Client: Which surface of the target does this nanobody cover?

Consultant: A mostly helical face, with neighbouring loops, of a DUF5340 domain-containing protein from Cyanophyceae. Hydrophobic and charged side chains lie side by side there. All structures and binding changes here are computed predictions, not observations.

Client: Here is the target: MEPIPLPSPIHYELILQLLEKQTMTSVGNNQDLRNQVNQLIITLRKAASQQKRLEEACQVSSIVIDHRWSINHLPDKVDCS

And the starting binder, numbered sequentially rather than by an antibody scheme: QVQLVESGGGSVQAGGSLRLSCAASGNNFSPLEMGWFRQGPGKEREGVASILSLLGFTYYTDSVKGRFTISQDNAKNTIYLQMNSLKPEDTAMYFCAGLFLLKDSDGSLRVGEYWGRGTQVTVSS

Structure prediction before any mutation:
């Protein structure tokens, strides 16, 4: 089976860092906007967790994953378990 | 720019344990992913374990699963590698490495990759 293309996990990390560290600061004390940003963060964390569960299922089935568009330049990136 | 400083290496008998630490320091940075790599005598450098800063997801190479545990203390920008049930084949120079979000003086963001100098781990039979 050809490797399954998926986003690299660092893509989720980058978006979450923007939301938590910059977006949340910019909305200040506006409770309605803070709540909406929190919901976006929660949804994204759930999506990242769903991808990790998909990756774990692929590992069990010996299906190879191709993490695409990685900004990670570390050599020999460790596999998902 | 970011500096990574490893500590905790040393010599231990097979079956023993060691705990490595790696602290990131610098200005205007946020860790994205940090991890451990190792290079044994006559071997190529290989990934050992990594952790995502906010998500907390961990990844391990197969040969260390169940024996090594990566963890982090985000308040100190520090990761740890608890190494249990050590084997002679774990003997290597262990490097801390990471990807960091950097903010330049003009406010622009970039991703930078940084490596520590390494710490030696030697496991005698």
């Amino acid at each position: 089976m050809e490797p399954i293309p998926l986003p690299s996990p660092i893509h989720y990390e980058l978006i979450l860092q923007l939301l938590e560290k910059q977006t949340m600061t910019s909305v200040g004390n506006n409770q309605d906007l803070r709540n909406q940003v929190n919901q976006l963060i929660i949804t994204l964390r759930k999506a990242a967790s769903q991808q990790k569960r998909l990756e774990e299922a692929c590992q069990v089935s010996s299906i190879v994953i191709d993490h695409r568009w990685s900004i990670n330049h570390l050599p020999d990136k460790v596999d998902c378990s | 720019q970011v500096q990574l400083v490893e500590s905790g290496g040393g010599s231990v008998q097979a079956g023993g344990s060691l705990r490595l630490s790696c602290a990131a320091s610098g200005n205007n940075f946020s860790p994205l992913e940090m991890g451990w790599f190792r290079q044994g005598p006559g071997k190529e450098r290989e990934g050992v374990a990594s952790i995502l800063s906010l998500l907390g997801f961990t990844y391990y190479t197969d040969s260390v699963k169940g024996r090594f545990t990566i963890s982090q203390d985000n308040a100190k920008n520090t990761i740890y590698l608890q190494m249990n049930s050590l084997k002679p084949e774990d003997t290597a120079m262990y490097f801390c490495a990471g990807l960091f979000l950097l903010k330049d003086s003009d406010g622009s963001l970039r991703v930078g990759e940084y490596w520590g100098r390494g710490t030696q781990v030697t496991v005698s039979s």

Does the binder do better with aspartate in place of Leu32, glutamine in place of Leu52 and phenylalanine in place of Leu109?

Consultant: No, predicted binding is far worse. Binder Leu32 in CDR1 rests against target Ile10, Glu13, Leu14 and Gln17, Leu52 in CDR2 against target Pro9, and Leu109 in CDR3 grazes target Gln22. The variant has no reliable placement. Losing hydrophobic cover may hurt, but no single swap can be blamed.

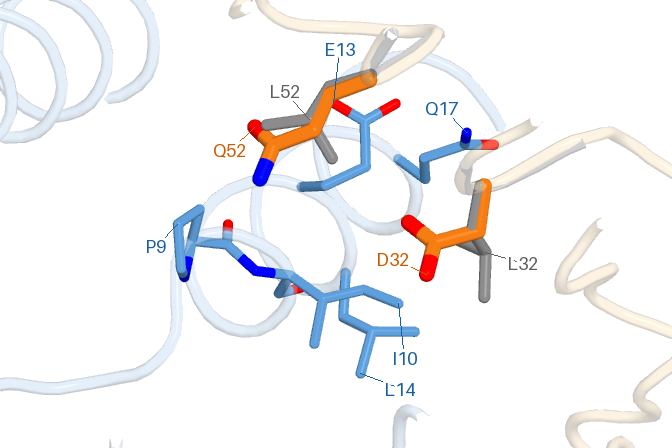
Aspartate in place of Leu32 and glutamine in place of Leu52, overlaid on the earlier pose near target Pro9, Ile10 and Glu13, with old side chains gray, new ones orange and target residues blue. Each close-up shows one of several predicted models, with close polar atoms joined by dashes; the description keeps to bonds found in a majority of the models.

Client: Is there an affinity gain from aspartate in place of Leu52, glutamate in place of Leu109 and aspartate in place of Glu113?

Consultant: No, modelled affinity falls sharply, and no convincing complex emerges. Binder Glu113 only brushes target His73 and Leu74 beforehand. An acid against target Pro9, near Glu13, could be costly, though the swaps aren't separated.

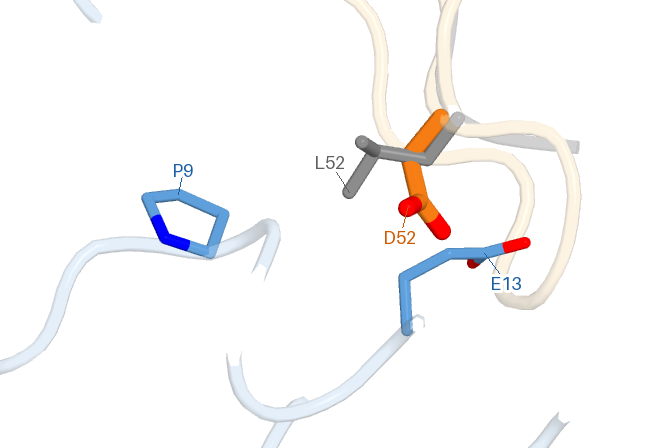
Aspartate in place of Leu52, overlaid on the earlier pose near target Pro9 and Glu13.

Client: Should I expect arginine in place of Leu54 to boost binding?

Consultant: Yes, a boost is predicted, and this becomes the running best. This CDR2 position keeps its backbone hydrogen bonds to target Glu13 and Arg45 and its packing against Leu16 and Gln17. Where leucine simply touches target Glu20, arginine forms a salt bridge, which plausibly outweighs the nearby positive charge of target Arg45. Binder Ser30 also gains a hydrogen bond to target Gln17.

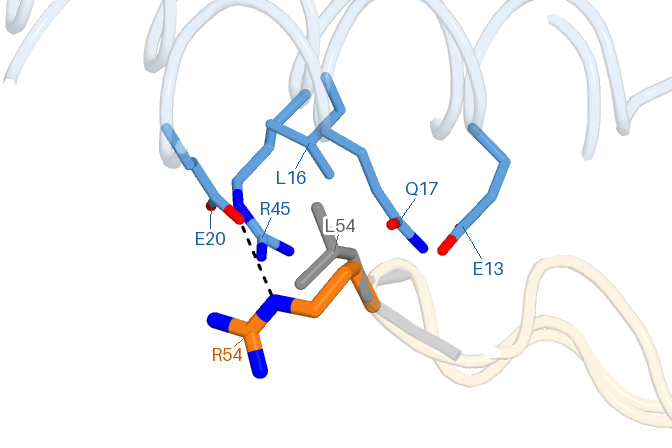
Arginine in place of Leu54, with target Glu13, Glu20 and Arg45.

Client: Does binding improve with serine in place of Leu55, serine in place of Leu101 and glutamate in place of Leu109?

Consultant: No, it is predicted to be much worse, with no dependable pose. Binder Leu55 nestles among target Tyr12, Glu13, Leu16 and Ala48, while Leu101 skims target Leu14 and Gln17. Small, polar serine probably fills the Leu55 site poorly, although the other swaps may contribute.

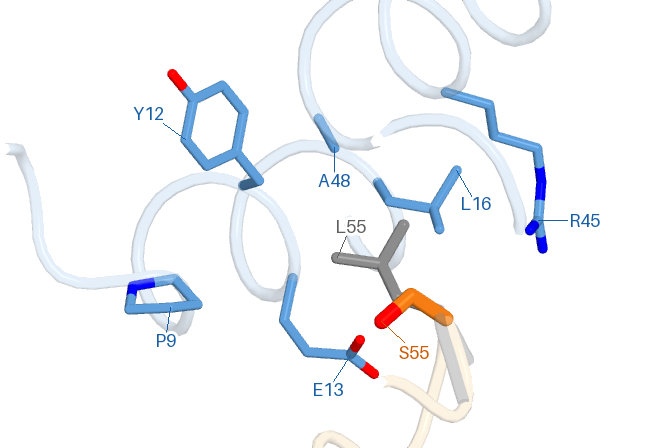
Serine in place of Leu55, overlaid on the earlier pose near target Tyr12, Leu16 and Ala48.

Client: Is alanine in place of Leu109 a gain-of-affinity swap?

Consultant: No, computed affinity drops steeply. In the running best, this leucine leans on target Gln22; with alanine, the binder cannot be placed with confidence. That modest contact hardly explains the loss, so leucine may also support the shape of CDR3.

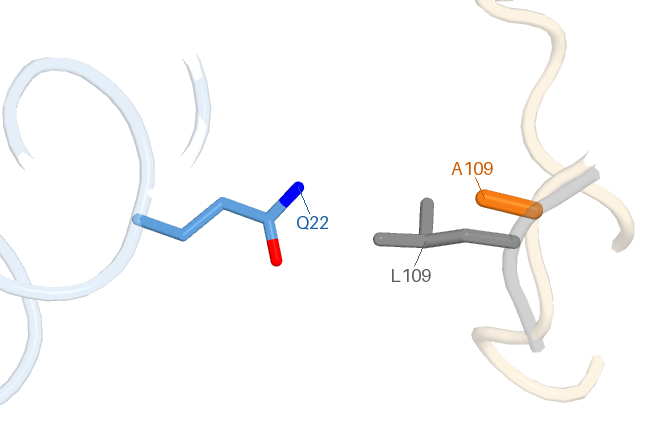
Alanine in place of Leu109, with target Gln22.

Client: Should I expect a boost from glutamate in place of Ser53?

Consultant: No, expect about the same binding, so serine stays. Either side chain at this CDR2 position only grazes target Glu13 and Gln17, suggesting that the extra length finds nothing useful. The hydrogen bond from binder Ser30 to target Gln17 disappears without evident cost.

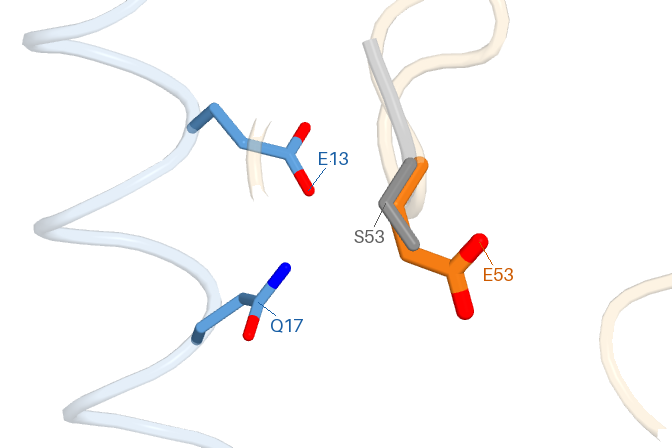
Glutamate in place of Ser53, with target Glu13 and Gln17.

Client: Does lysine in place of Arg54 make it bind better?

Consultant: No, it binds far worse in the prediction. Arginine pairs with target Glu20 while lying along Glu13, Leu16 and Gln17; lysine yields no trustworthy pose. Positive charge alone seems insufficient. Since uncharged leucine also supports a complex, shape and packing may matter, but the contacts don't settle why.

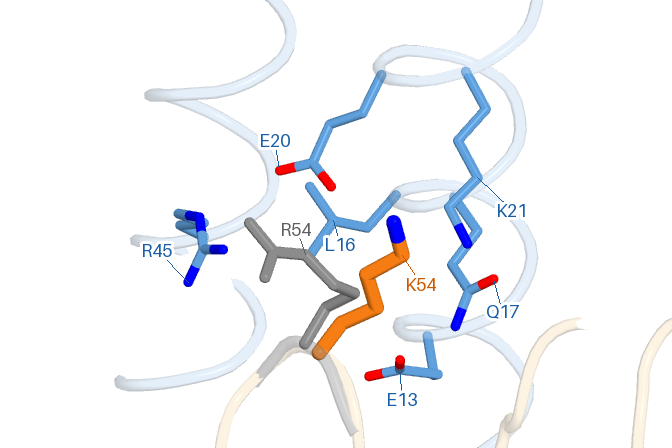
Lysine in place of Arg54, overlaid on the earlier pose near target Glu13, Glu20 and Arg45.

Client: Does affinity gain from threonine in place of Ser50, phenylalanine in place of Leu52 and isoleucine in place of Val111?

Consultant: Yes, predicted affinity improves, and all three join the running best. Binder Phe52 covers target Ile10 as well as Pro9 and Glu13. In CDR3, Ile111 sits against target Leu14 and Ile71, where valine scarcely reaches Ile71. Binder position 50 has no lasting contact either way.

Elsewhere, binder Tyr59 meets target Glu55 and binder Trp115 meets target Pro75, while binder Ser30 and Leu55 let go of target Gln17 and Ala48, respectively. Larger hydrophobic groups plausibly fill the interface better, though this design cannot apportion the credit.

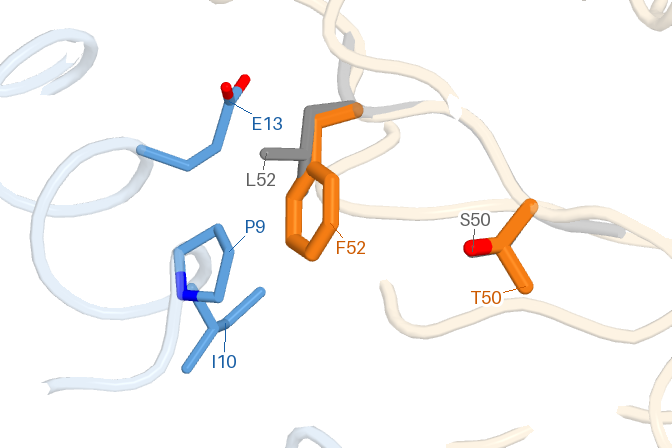
Phenylalanine in place of Leu52 and threonine in place of Ser50, with target Pro9, Ile10 and Glu13.

Client: Should I expect glutamate in place of Leu99 to strengthen binding?

Consultant: No, expect a large decline. This CDR3 leucine lies against target Asn72 and Leu74. Glutamate meets target Ile10 instead, and the binder shifts: framework Phe37 loses target Leu74, and binder Arg54 loses target Leu16 and its backbone bond to Arg45. A charge seems ill suited to this largely nonpolar spot.

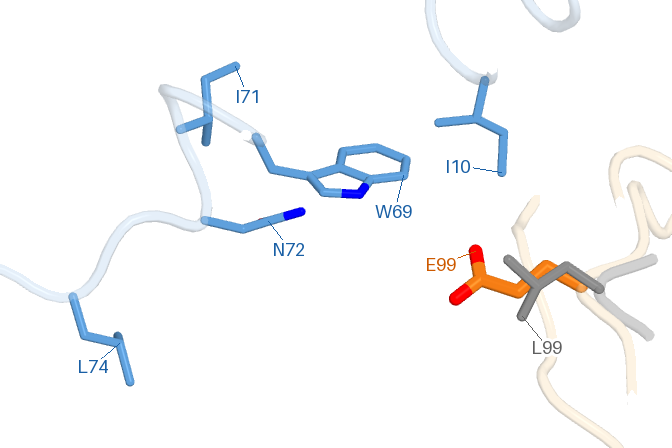
Glutamate in place of Leu99, with target Ile10, Asn72 and Leu74.

Client: Does aspartate in place of Ser53 help it bind?

Consultant: No, modelled binding is worse. Serine lightly touches target Glu13 and Gln17, whereas aspartate brings a negative charge close to Glu13. Glutamate's tolerance in the earlier design may reflect a longer side chain that can steer its charge away.

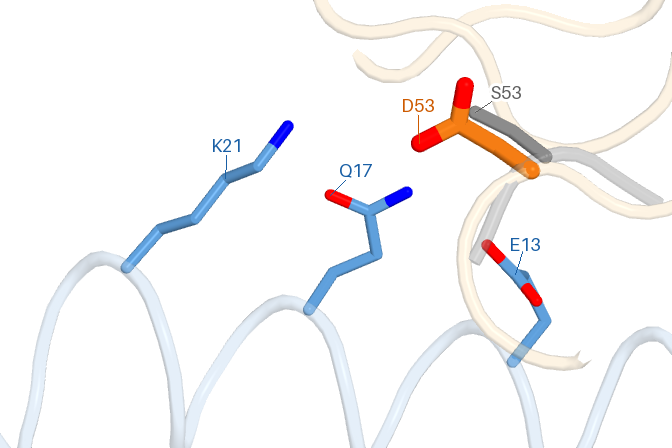
Aspartate in place of Ser53, with target Glu13, Gln17 and Lys21.

Client: Is affinity higher with glutamate in place of Ser53, aspartate in place of Arg54 and asparagine in place of Leu55?

Consultant: No, computed affinity is far lower, and the pose is unresolved. The swaps remove the partner for target Glu20 and the hydrophobic side chain against target Tyr12 and Leu16. They also add acids beside an acidic surface, so repulsion and poorer packing may combine.

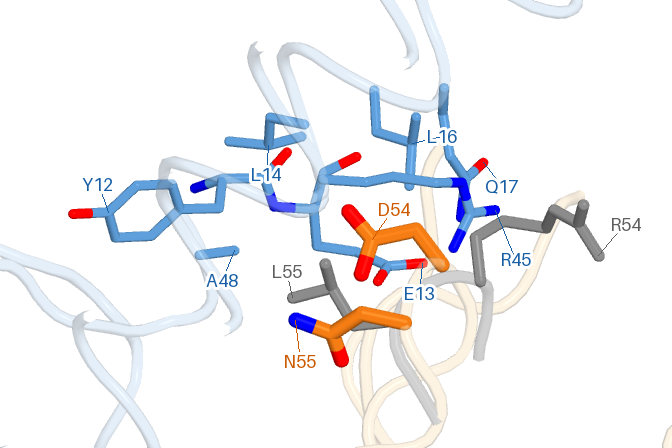
Aspartate in place of Arg54 and asparagine in place of Leu55, overlaid on the earlier pose near target Tyr12, Glu13 and Leu16.

Client: Is a boost likely from asparagine in place of Ser53?

Consultant: No, expect little change, and the running best keeps serine. Asparagine makes the same glancing contact with target Glu13 and Gln17, while binder Trp115 loses target Pro75. Being neutral and about aspartate's size, it suggests that aspartate's trouble is charge placement.

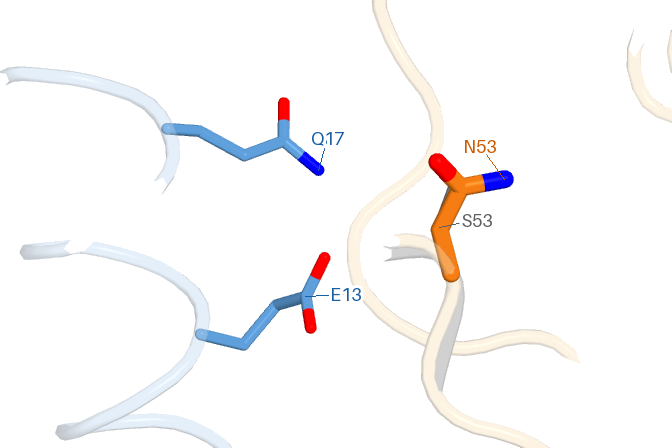
Asparagine in place of Ser53, with target Glu13 and Gln17.

Client: Does it bind better with leucine in place of Phe52, tyrosine in place of Phe57 and phenylalanine in place of Tyr59?

Consultant: No, these CDR2 swaps make predicted binding far worse. Binder Leu52 keeps phenylalanine's partners, and Tyr57 adds hydrogen bonds to the backbone of target Ala48 and Ser49. But binder Phe59, lacking a hydroxyl, loses the hydrogen bond to target Glu55 and contact with Lys52 and His67, retaining only Pro9. Backbone bonds from binder Arg54 to target Arg45 and binder Thr58 to target Lys52 also go. The new bonds apparently don't compensate, and each swap's share is unclear.

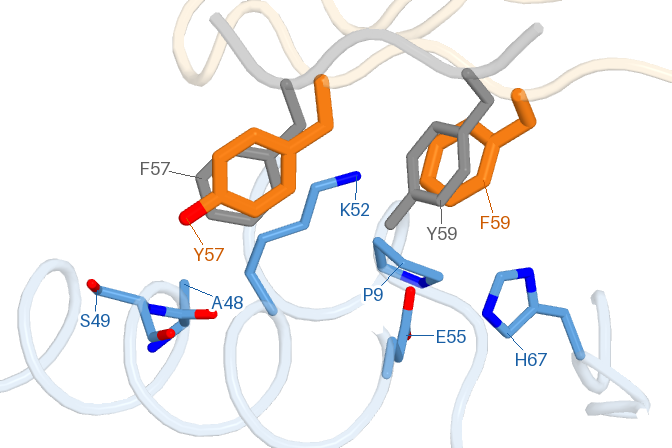
Phenylalanine in place of Tyr59 and tyrosine in place of Phe57, with target Ala48, Ser49, Lys52 and Glu55.

Client: Is aspartate in place of Leu99 a gain-of-affinity swap?

Consultant: No, it greatly reduces modelled affinity. Like glutamate, it trades target Asn72 and Leu74 for Ile10 as the binder moves. Binder Phe37, Arg54 and Leu55 lose target Leu74, Leu16 and Tyr12, respectively. Both acids fare badly, which points to charge or lost hydrophobicity more than length.

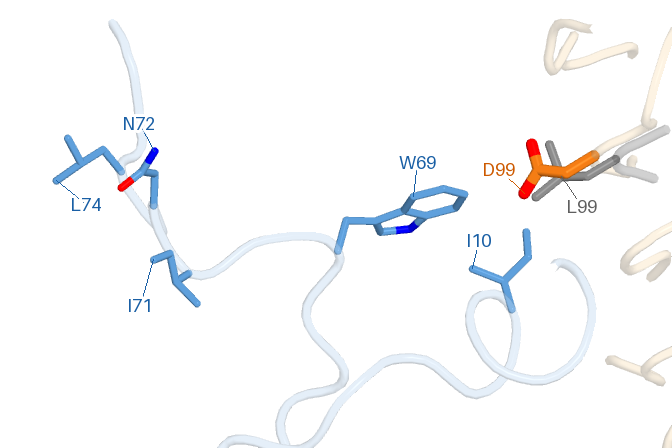
Aspartate in place of Leu99, with target Ile10, Asn72 and Leu74.

Client: Should I expect isoleucine in place of Leu55 to boost binding?

Consultant: No, expect a steep decline, with no credible docking. Leucine fits against target Tyr12, Glu13 and Leu16, with a backbone hydrogen bond to Glu13. Isoleucine is similarly hydrophobic but branches nearer the backbone, which may spoil that fit or distort the loop.

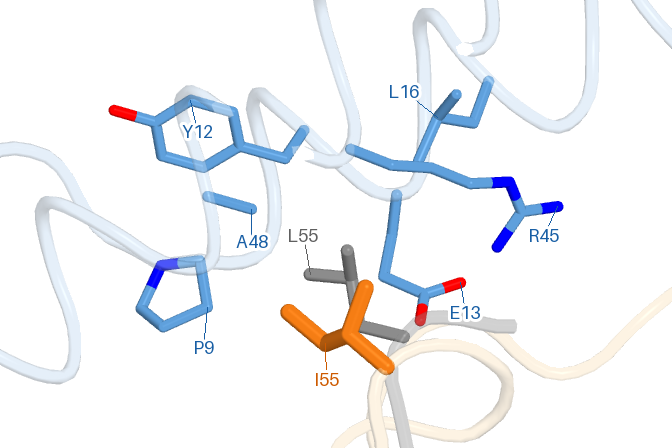
Isoleucine in place of Leu55, overlaid on the earlier pose near target Tyr12, Glu13 and Leu16.

Client: Does leucine in place of Phe52, on its own, improve binding?

Consultant: No, predicted binding is far weaker. Both touch target Pro9, Ile10 and Glu13, but with leucine, binder Arg54 loses target Leu16 and its backbone bond to Arg45, and binder Tyr59 loses packing with target Glu55. Binder Leu55 does regain target Ala48. This isolates phenylalanine as important in the running best, perhaps because its ring seats the rest of CDR2.

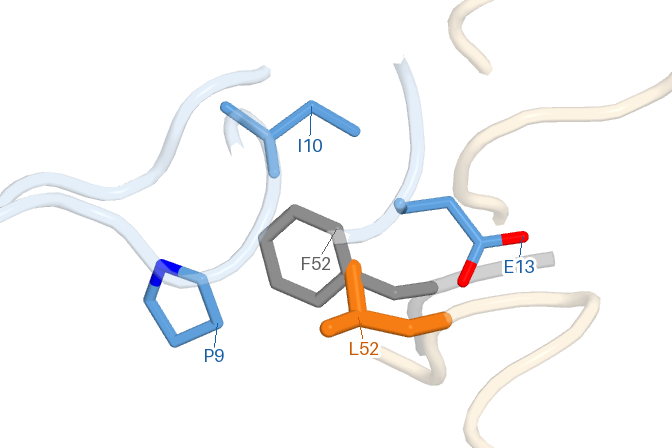
Leucine in place of Phe52, with target Pro9, Ile10 and Glu13.

Client: Is arginine in place of Glu33 a gain for affinity?

Consultant: Yes, computed affinity improves, and the swap is kept. This CDR1 glutamate only skims target Ile10, whereas arginine hydrogen-bonds to the backbone of target Ser81. The pose adjusts: binder Thr50 meets target Cys80 and binder Leu99 meets target Trp69, while binder Phe37, Leu99 and Glu113 leave target Leu74. Arginine's reach and hydrogen-bond donors plausibly help, as may the repacking.

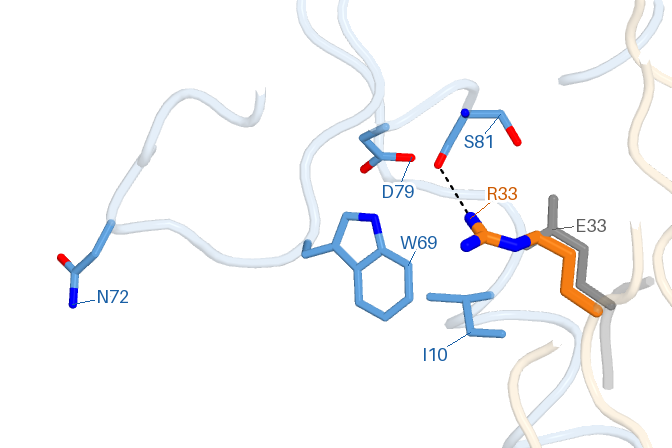
Arginine in place of Glu33, with target Ile10, Trp69 and Ser81.

Client: Which design comes out best overall?

Consultant: The one carrying Arg33, Thr50, Phe52, Arg54 and Ile111. It has a confidently modelled interface and is predicted to bind far better than the start.

Its sequence is: QVQLVESGGGSVQAGGSLRLSCAASGNNFSPLRMGWFRQGPGKEREGVATIFSRLGFTYYTDSVKGRFTISQDNAKNTIYLQMNSLKPEDTAMYFCAGLFLLKDSDGSLRIGEYWGRGTQVTVSS

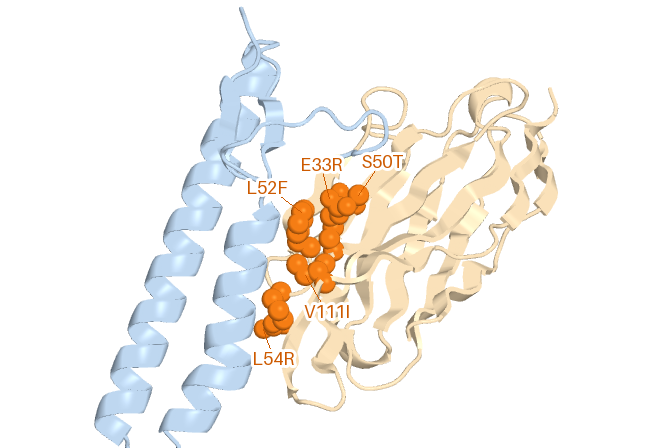
The whole final complex, with the target pale blue, the binder pale orange and side chains that differ from the start as orange spheres.

Client: So what does this target want from a binder?

Consultant: The predictions favor an interface centred on CDR2: an aromatic ring at binder position 52 over target Pro9 and Ile10, arginine at 54 reaching target Glu20, and leucine at 55 against target Tyr12 and Leu16. Binder Phe57 and Tyr59 extend the patch toward target Lys52 and Glu55, though neither is varied alone.

Around that core, they favor arginine at binder position 33 for the target's tail, and leucine at 99 and 109. Hydrophobic side chains at 32 and 111 cover target Leu14, with support only from combined swaps. Position 53 tolerates serine, asparagine or glutamate.

They disfavor acids at 99, aspartate at 53 and trimming 109 to alanine. Even seemingly conservative choices, such as leucine at 52, lysine at 54 or isoleucine at 55, carry large predicted costs, so this surface appears to select for shape as well as charge and hydrophobicity.